Side-chain preferences of a minibinder against an Asp23/Gls24 family protein

The target is an Asp23/Gls24 family envelope stress response protein from Actinomycetes, or possibly one domain of it: MTLLQDNRTPEPAVIDGIDVDAVAAAVAGSAGVTALDGGPFGAVATYLPGRKVTGVVIGNGRVKVQVRSRWGVPAADLAASITAALAPLTGHRPVDVVIADIDDPPLSPSFRVPDGPPWPEPGLPPV

The starting design is a minibinder of 65 residues: SFEKMMMKMMFEKMREMVFKGVKEHIKNNNVVEPRGAKPYPPAARMYDMFREMYKMLSKMKDALN

Backbone model:
Amino acid sequence: MTLLQDNRTPEPAVIDGIDVDAVAAAVAGSAGVTALDGGPFGAVATYLPGRKVTGVVIGNGRVKVQVRSRWGVPAADLAASITAALAPLTGHRPVDVVIADIDDPPLSPSFRVPDGPPWPEPGLPPV
Amino acid sequence: SFEKMMMKMMFEKMREMVFKGVKEHIKNNNVVEPRGAKPYPPAARMYDMFREMYKMLSKMKDALN
Repeated sequence: MTLLQDNRTPEPAVIDGIDVDAVAAAVAGSAGVTALDGGPFGAVATYLPGRKVTGVVIGNGRVKVQVRSRWGVPAADLAASITAALAPLTGHRPVDVVIADIDDPPLSPSFRVPDGPPWPEPGLPPV
Repeated sequence: SFEKMMMKMMFEKMREMVFKGVKEHIKNNNVVEPRGAKPYPPAARMYDMFREMYKMLSKMKDALN
């Protein structure tokens, strides 16, 4: 088992002529993407010997990528960014972009919502 | 003013609720944008609508400064 603990990178993974590791790297570097997303159980992935590439699925002549998006990026802009980044890697194949999660919005720097109501509750007189 | 501060707090609370709605929506739906197609998947349209509501509430809050 010592060979499996080697510090060297695994062989490149090519599925249907597509370098899956290159796809994942290009998606992760796309504007608006925070991370690749594997879903609630990590099941959305390309499975390889001894590892997986999260958030990338290749099959049926298509490429699907599943991502966590930054707040404020319209769905179409995110998809265009990813599709452009993948064009040299996927050739003629259609690309499906799935937004599976989203970052929190930025906090307001001058104001923070208190726990509970934003005003004191009026007291009720005893009966 | 106190009235402005209370209104700002109310809009901020509404923004938090809209954001929680976005998170629940994408958890319950696949928000998909296929390459080269403009299907109007209802989930993607709702996702963008929630984001526009959040932006609107932000503008309303900022107008009180």

The site on the target includes an exposed strand edge at Val97 and Ile99, and a helix bearing Ala75, Ala76, Ala79 and Thr83. Beside them lie two loops, one running from Trp71 to Pro74 and the other from Ala100 through Pro105. The binder meets this surface with two helices, and the long loop connecting them pairs with the target's strand.

Every structure and effect described here comes from computational prediction, not from measurement. Each mutant is made from the best design so far and compared with it, and a mutation is carried forward only where stated.

The mutation V31F falls in the binder's connecting loop, where Val31 forms a backbone hydrogen bond with the target's Ile99 and also rests against that residue. It is predicted to be harmful. The mutant cannot be placed reliably on the target, so its contacts are unknown. Valine branches close to the backbone and favors an extended chain, and it may suit this strand pairing better than a bulky ring does.

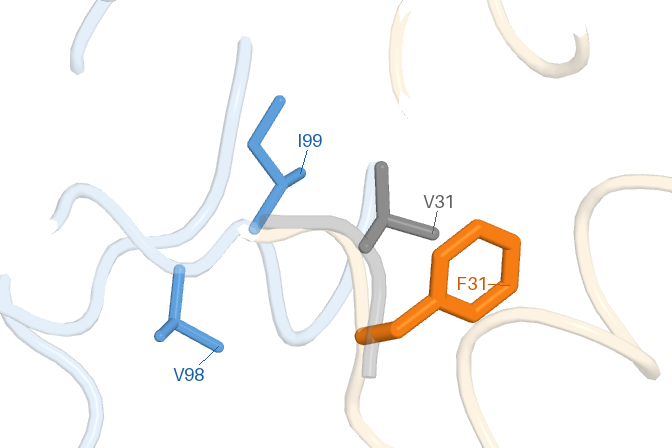
V31F is shown near the target's Val98 and Ile99, with the old side chain in gray, the new one in orange and target residues in blue. The close-ups each come from a single predicted structure, whose polar contacts are dashed; the description keeps to bonds found in a majority of the models.

On the binder's second helix, Tyr54 lies against the target's Trp71 and Pro105. Replacing it with methionine, Y54M, is predicted to be harmful, and no dependable arrangement of the complex emerges. Tryptophan and proline both associate well with aromatic faces, for which a flexible chain is probably a poor substitute even though it is hydrophobic.

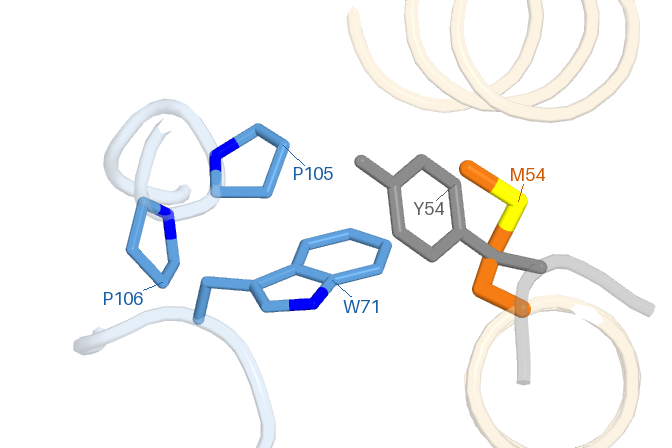
Y54M is shown with the target's Trp71, Pro105 and Pro106.

D48A removes a carboxylate from the same helix, where Asp48 hydrogen bonds to the backbone of the target's Ala75. The prediction is that this is harmful, and the mutant's position on the target is uncertain. Ala75 lies at the start of a helix, where backbone NH groups lack their usual partners. Aspartate can plausibly cap this helix end, whereas a methyl group cannot.

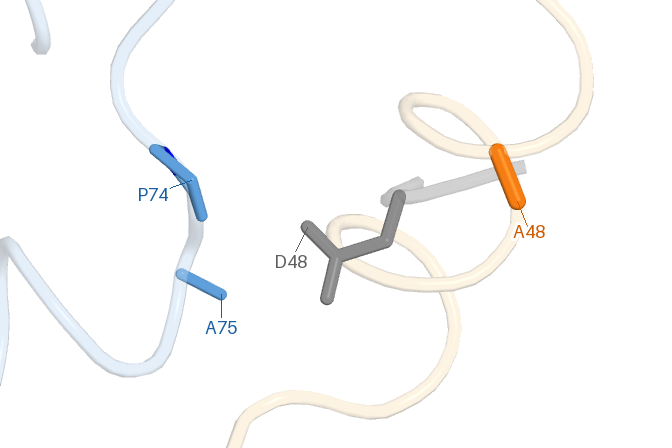
The D48A mutant is laid onto the earlier design's pose, beside the target's Pro74 and Ala75.

Val22, on the binder's first helix, contacts the target's Trp71 and Ile102, and V22L enlarges it by one carbon. This mutation is predicted to be very helpful, and the mutant becomes the best design so far. Leucine has the same partners, while the binder's neighboring Lys23 stops leaning on Ile102. The longer side chain probably fills the space between the two hydrophobic target residues more completely.

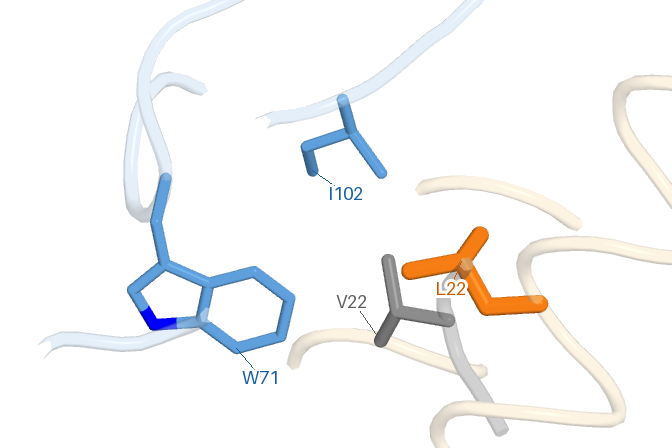
V22L is shown with the target's Trp71 and Ile102.

With Leu22 in place, Y54A cuts the binder's tyrosine, which lies on the target's Trp71 and Pro105, back to a methyl group. It is predicted to be very harmful. No trustworthy model of the complex results, but alanine is presumably too short to cover the surface that the ring occupies.

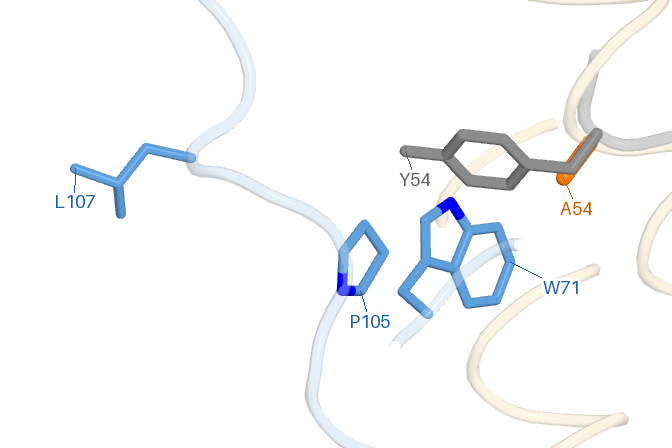
Y54A is shown with the target's Trp71, Pro105 and Leu107.

K55E reverses the charge of Lys55, a residue of the binder's second helix that has no consistent contact with the target. The reversal is predicted to be helpful and is carried forward. Glu55 only grazes the target's Trp71 and Gly72, the binder shifts on the site, and its Arg51 loses a hydrogen bond to the Gly72 backbone. These contacts do not explain the gain, although a less positive binder surface or the altered seating might contribute.

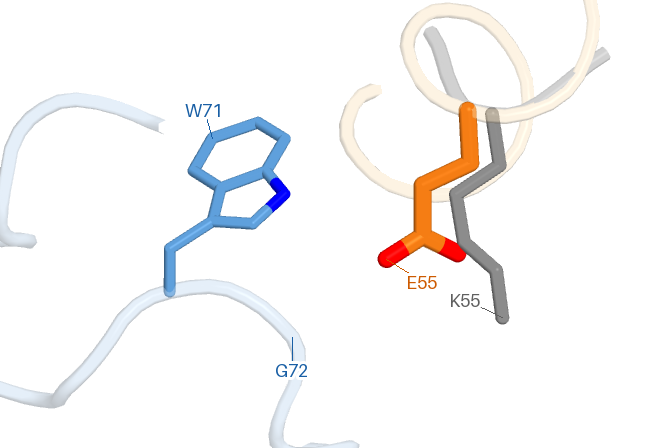
K55E is shown near the target's Trp71 and Gly72, with the old binder laid onto the new pose.

In D48N, the binder's aspartate that bonds to the backbone of the target's Ala75 becomes a neutral amide of nearly the same shape. The exchange is predicted to be harmful, even though Asn48 keeps the hydrogen bond. This suggests that the charge itself counts, since a carboxylate is the stronger acceptor and complements the partial positive charge at the start of a helix.

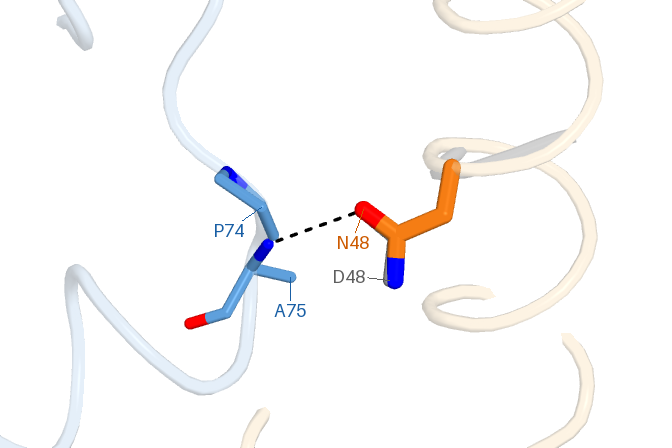
D48N is shown with the target's Pro74 and Ala75.

Glu33 of the binder's loop pairs through its backbone with the target's Val97 and lies against Ala76 and Ala79. E33V is predicted to be helpful, and it joins the best design so far. Val33 preserves the backbone pairing and now nestles among Ala75, Ala79 and Ile99. This nonpolar patch between the target's helix and strand offers a carboxylate little, so a compact, strand-favoring hydrophobic residue is likely the better match.

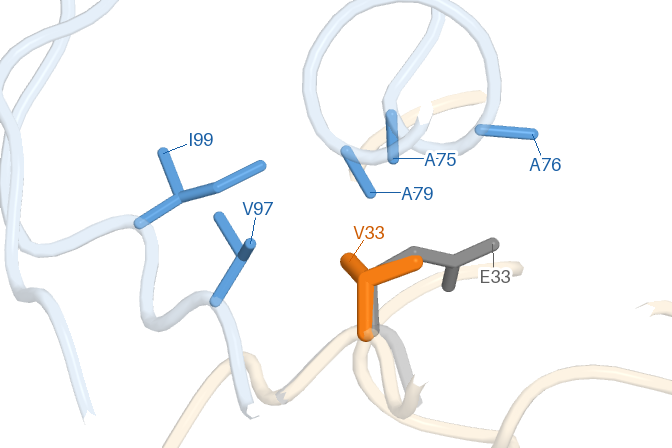
E33V is shown with the target's Ala75, Ala76, Ala79, Val97 and Ile99.

Farther along the binder's loop, Y40L replaces a tyrosine that rests on the target's Ala76. The mutation is predicted to be helpful and is retained. Leu40 makes only glancing contact with Ala75 and Ala76, so the interface offers no clear reason for the improvement. One possibility is that the smaller residue lets the loop settle more comfortably.

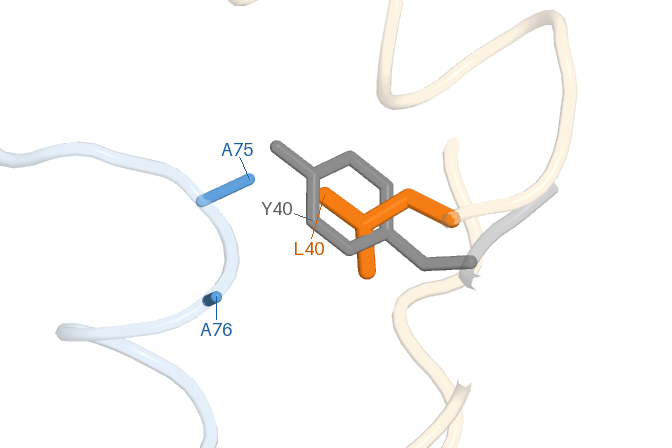
Y40L is shown with the target's Ala75 and Ala76.

I26F puts an aromatic ring on the binder's first helix, where Ile26 covers the target's Ala100, Asp101 and Ile102. It is predicted to be harmless but brings no advantage, so isoleucine stays. Phe26 keeps those partners and extends to Ile99. The position appears to have room for a larger hydrophobic group without needing one.

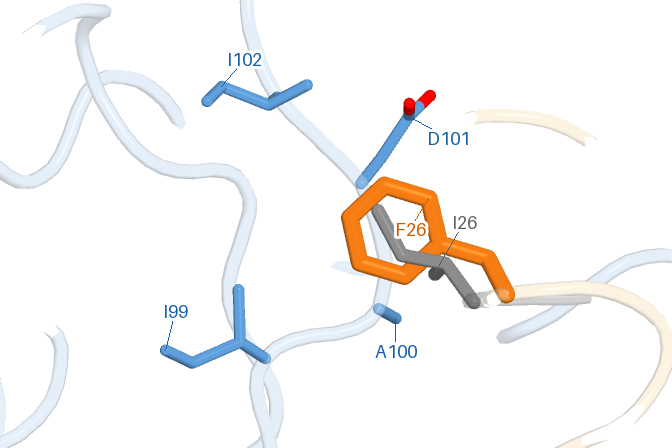
I26F is shown with the target's Ile99, Ala100, Asp101 and Ile102.

Y54F removes only the hydroxyl from the binder's tyrosine beside the target's Trp71 and Pro105. The predicted effect is neutral, and the mutation is not adopted. Phe54 lies against both residues as before, and the binder's Glu12 picks up a contact with the target's Phe111. Taken with the methionine and alanine mutants, this points to the aromatic ring as the useful part of Tyr54.

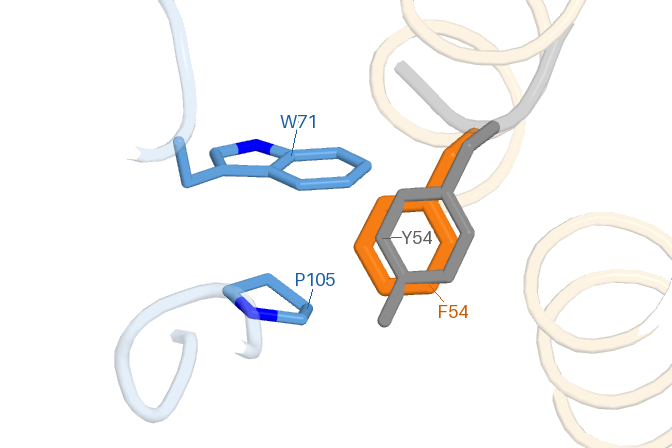
Y54F is shown with the target's Trp71 and Pro105.

Arg51, on the binder's second helix, stretches along the target's loop from Trp71 to Pro74. Shortening and neutralizing it with R51Q is predicted to be harmless, leaving the best design so far unchanged. Gln51 touches Trp71 and Ile102 and hydrogen bonds to the backbone of Gly72 and Val73, while the binder's Asp48 gains contact with Pro74. The new interactions seem to compensate for those given up.

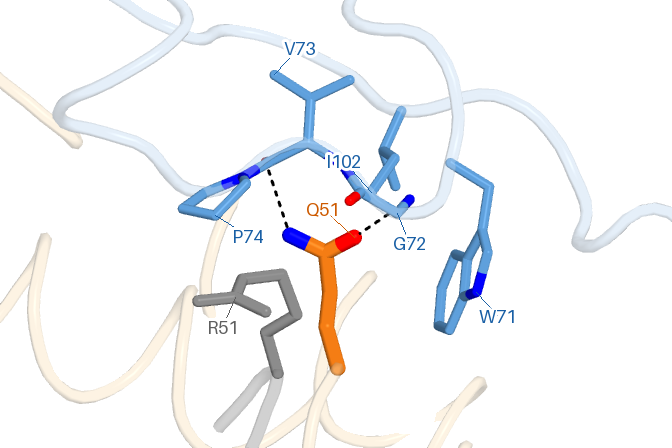
R51Q is shown with the target's Trp71, Gly72, Val73, Pro74 and Ile102.

The binder's Lys23 forms a salt bridge with the target's Asp101 and a hydrogen bond to the Ile102 backbone, but also sits near the positively charged Arg68. K23Y is predicted to make little difference and is not kept. Tyr23 scarcely reaches Asp101, but the binder's Lys27 takes over the salt bridge and bonds to the backbone of the target's Ala100. The binder's Phe19 also replaces Leu22 against Ile102. Such substitution by neighbors, perhaps with relief of the repulsion from Arg68, may offset the loss.

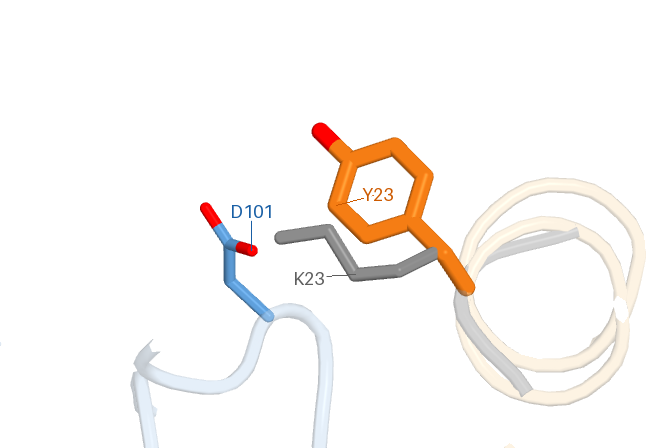
K23Y is shown near the target's Asp101, with the old binder laid onto the new pose.

Y47I alters a tyrosine on the binder's second helix that touches the target's Ala75, Ile99 and Ile102. This mutation is predicted to be very harmful. Ile47 reaches only Ile99, and new contacts elsewhere, from the binder's Val32 and Asp48 to the target's Asp96 and Pro74 respectively, do not make up for it. The long, flat tyrosine probably matters because it spans the target's helix, strand and loop at once.

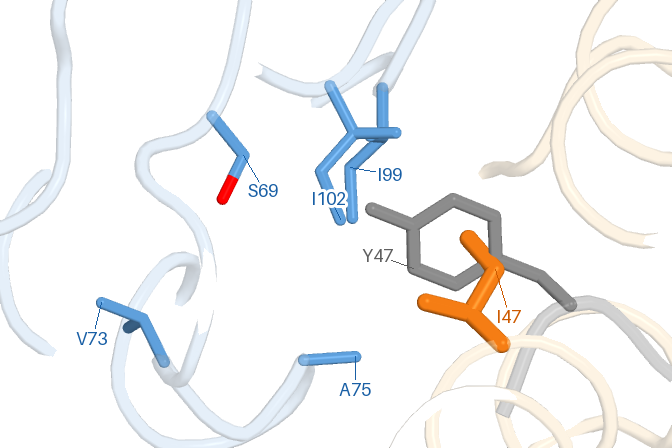
Y47I is shown with the target's Ser69, Val73, Ala75, Ile99 and Ile102.

D48F places a large hydrophobic ring where the binder's aspartate hydrogen bonds to the backbone of the target's Ala75. A strongly harmful effect is predicted. Phe48 rests on Ala75 without the bond, and the binder's Arg51 trades its contacts with the target's Gly72 and Pro74 for hydrogen bonds to the backbone of Trp71 and Val73. The ring likely covers a polar backbone group while giving it no partner.

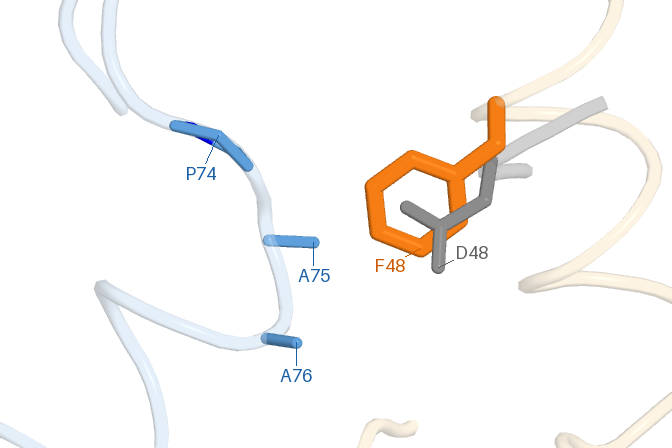
D48F is shown with the target's Pro74, Ala75 and Ala76.

Val32 in the binder's loop only brushes the target's Val97 and Val98. Enlarging it with V32F is predicted to be harmless, though without benefit, and valine remains. Phe32 finds a contact with the target's Asp96. Side chains alternate sides along an extended chain, so this one probably points away from the patch used by the binder's Val31 and Val33 and has space to spare.

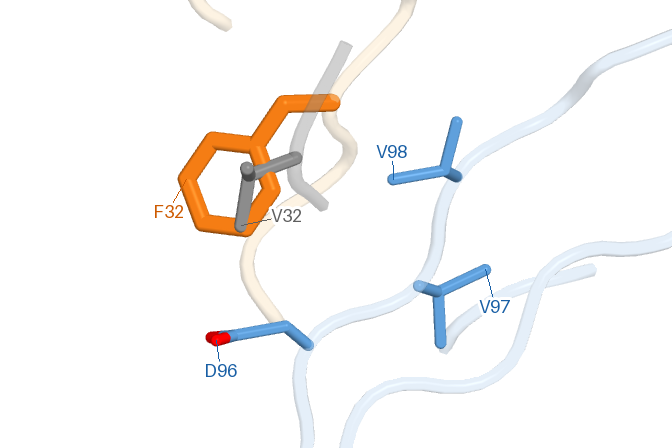
V32F is shown with the target's Asp96, Val97 and Val98.

D48P substitutes proline for the binder's aspartate at the backbone of the target's Ala75. It is predicted to be very harmful. Pro48 has no lasting contact with the target, and the binder shifts. Its Tyr47 leaves the target's Ile99 and Ile102 and its Arg35 leaves Thr83, while its Phe19 and Lys23 gain contacts around Ile102. Proline cannot supply the side-chain hydrogen bond, and it may also distort the binder's second helix.

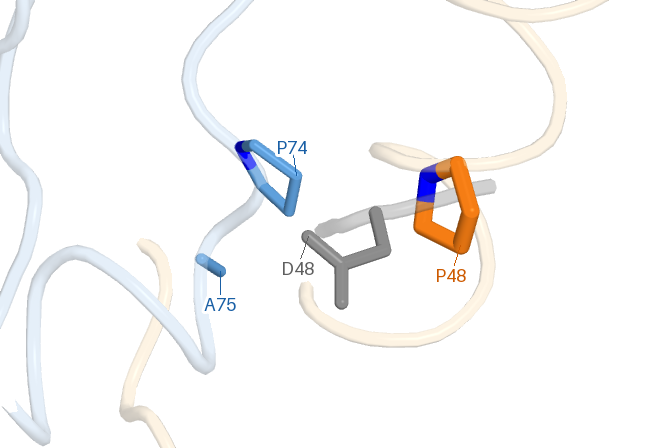
D48P is shown with the target's Pro74 and Ala75.

I26Q introduces a polar amide where the binder's isoleucine lies over the target's Ala100, Asp101 and Ile102. The change is predicted to be highly harmful. Gln26 nevertheless retains these contacts and adds hydrogen bonds to the backbone of Ile99 and Asp101. Since phenylalanine is tolerated here, hydrophobic character seems to be the requirement, and the new bonds may not repay the cost of stripping water from an amide.

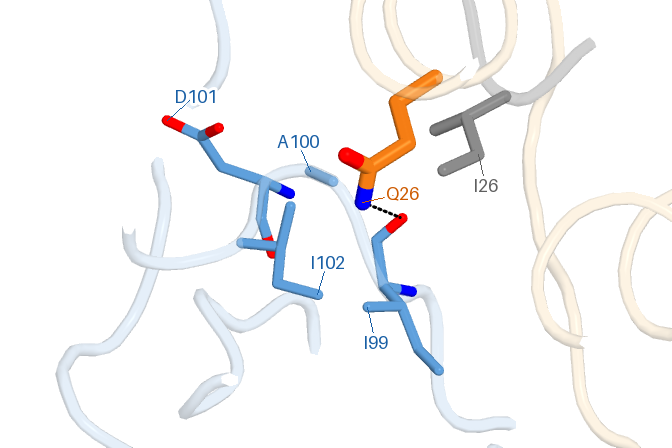
I26Q is shown with the target's Ile99, Ala100, Asp101 and Ile102.

Ala44, early in the binder's second helix, lies just within reach of the target's Ala75. A44I is predicted to be harmful. Ile44 touches Ala75 just as lightly, and the binder's Arg35 gains a contact with the target's Pro94. The contacts do not account for the loss, but a branched residue may crowd its neighbors or suit the helix less well than alanine.

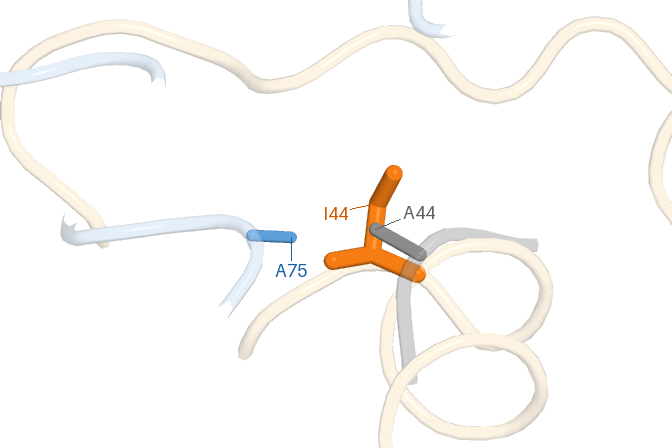
A44I is shown with the target's Ala75.

The best design overall is V22L/E33V/Y40L/K55E, which is predicted to be far better than the starting design and has a confidently modelled interface: SFEKMMMKMMFEKMREMVFKGLKEHIKNNNVVVPRGAKPLPPAARMYDMFREMYEMLSKMKDALN

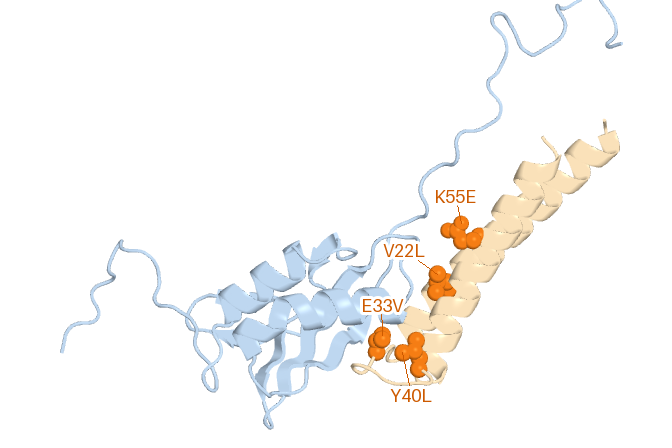
The whole final complex is shown with the target in pale blue, the binder in pale orange and the side chains of V22L/E33V/Y40L/K55E as orange spheres.

The predictions favor a binder that covers the target's Trp71, Ile99, Ile102 and Pro105 with well-fitted hydrophobic side chains. On the binder's first helix, this means leucine in preference to valine at position 22, and isoleucine or phenylalanine at 26. Phe19 also lies on this surface, although no mutant tests it. On the second helix, they favor tyrosine at 47 and an aromatic ring, with or without a hydroxyl, at 54. In the connecting loop, valines at 31 and 33 suit the backbone pairing with the target's Ile99 and Val97.

The clearest polar preference is for aspartate at binder position 48, facing the start of the target's helix at Ala75. At the margins, the predictions favor leucine at 40, alanine at 44 and glutamate at 55, which hydrogen bonds to the target's Trp71 in the final model. Binder positions 23, 32 and 51 each tolerate the replacement tried. The predictions argue against exchanging Asp48 even for asparagine, removing the ring at 47 or 54, adding bulk at 31 or 44, and placing a polar amide at 26, even one that makes new hydrogen bonds.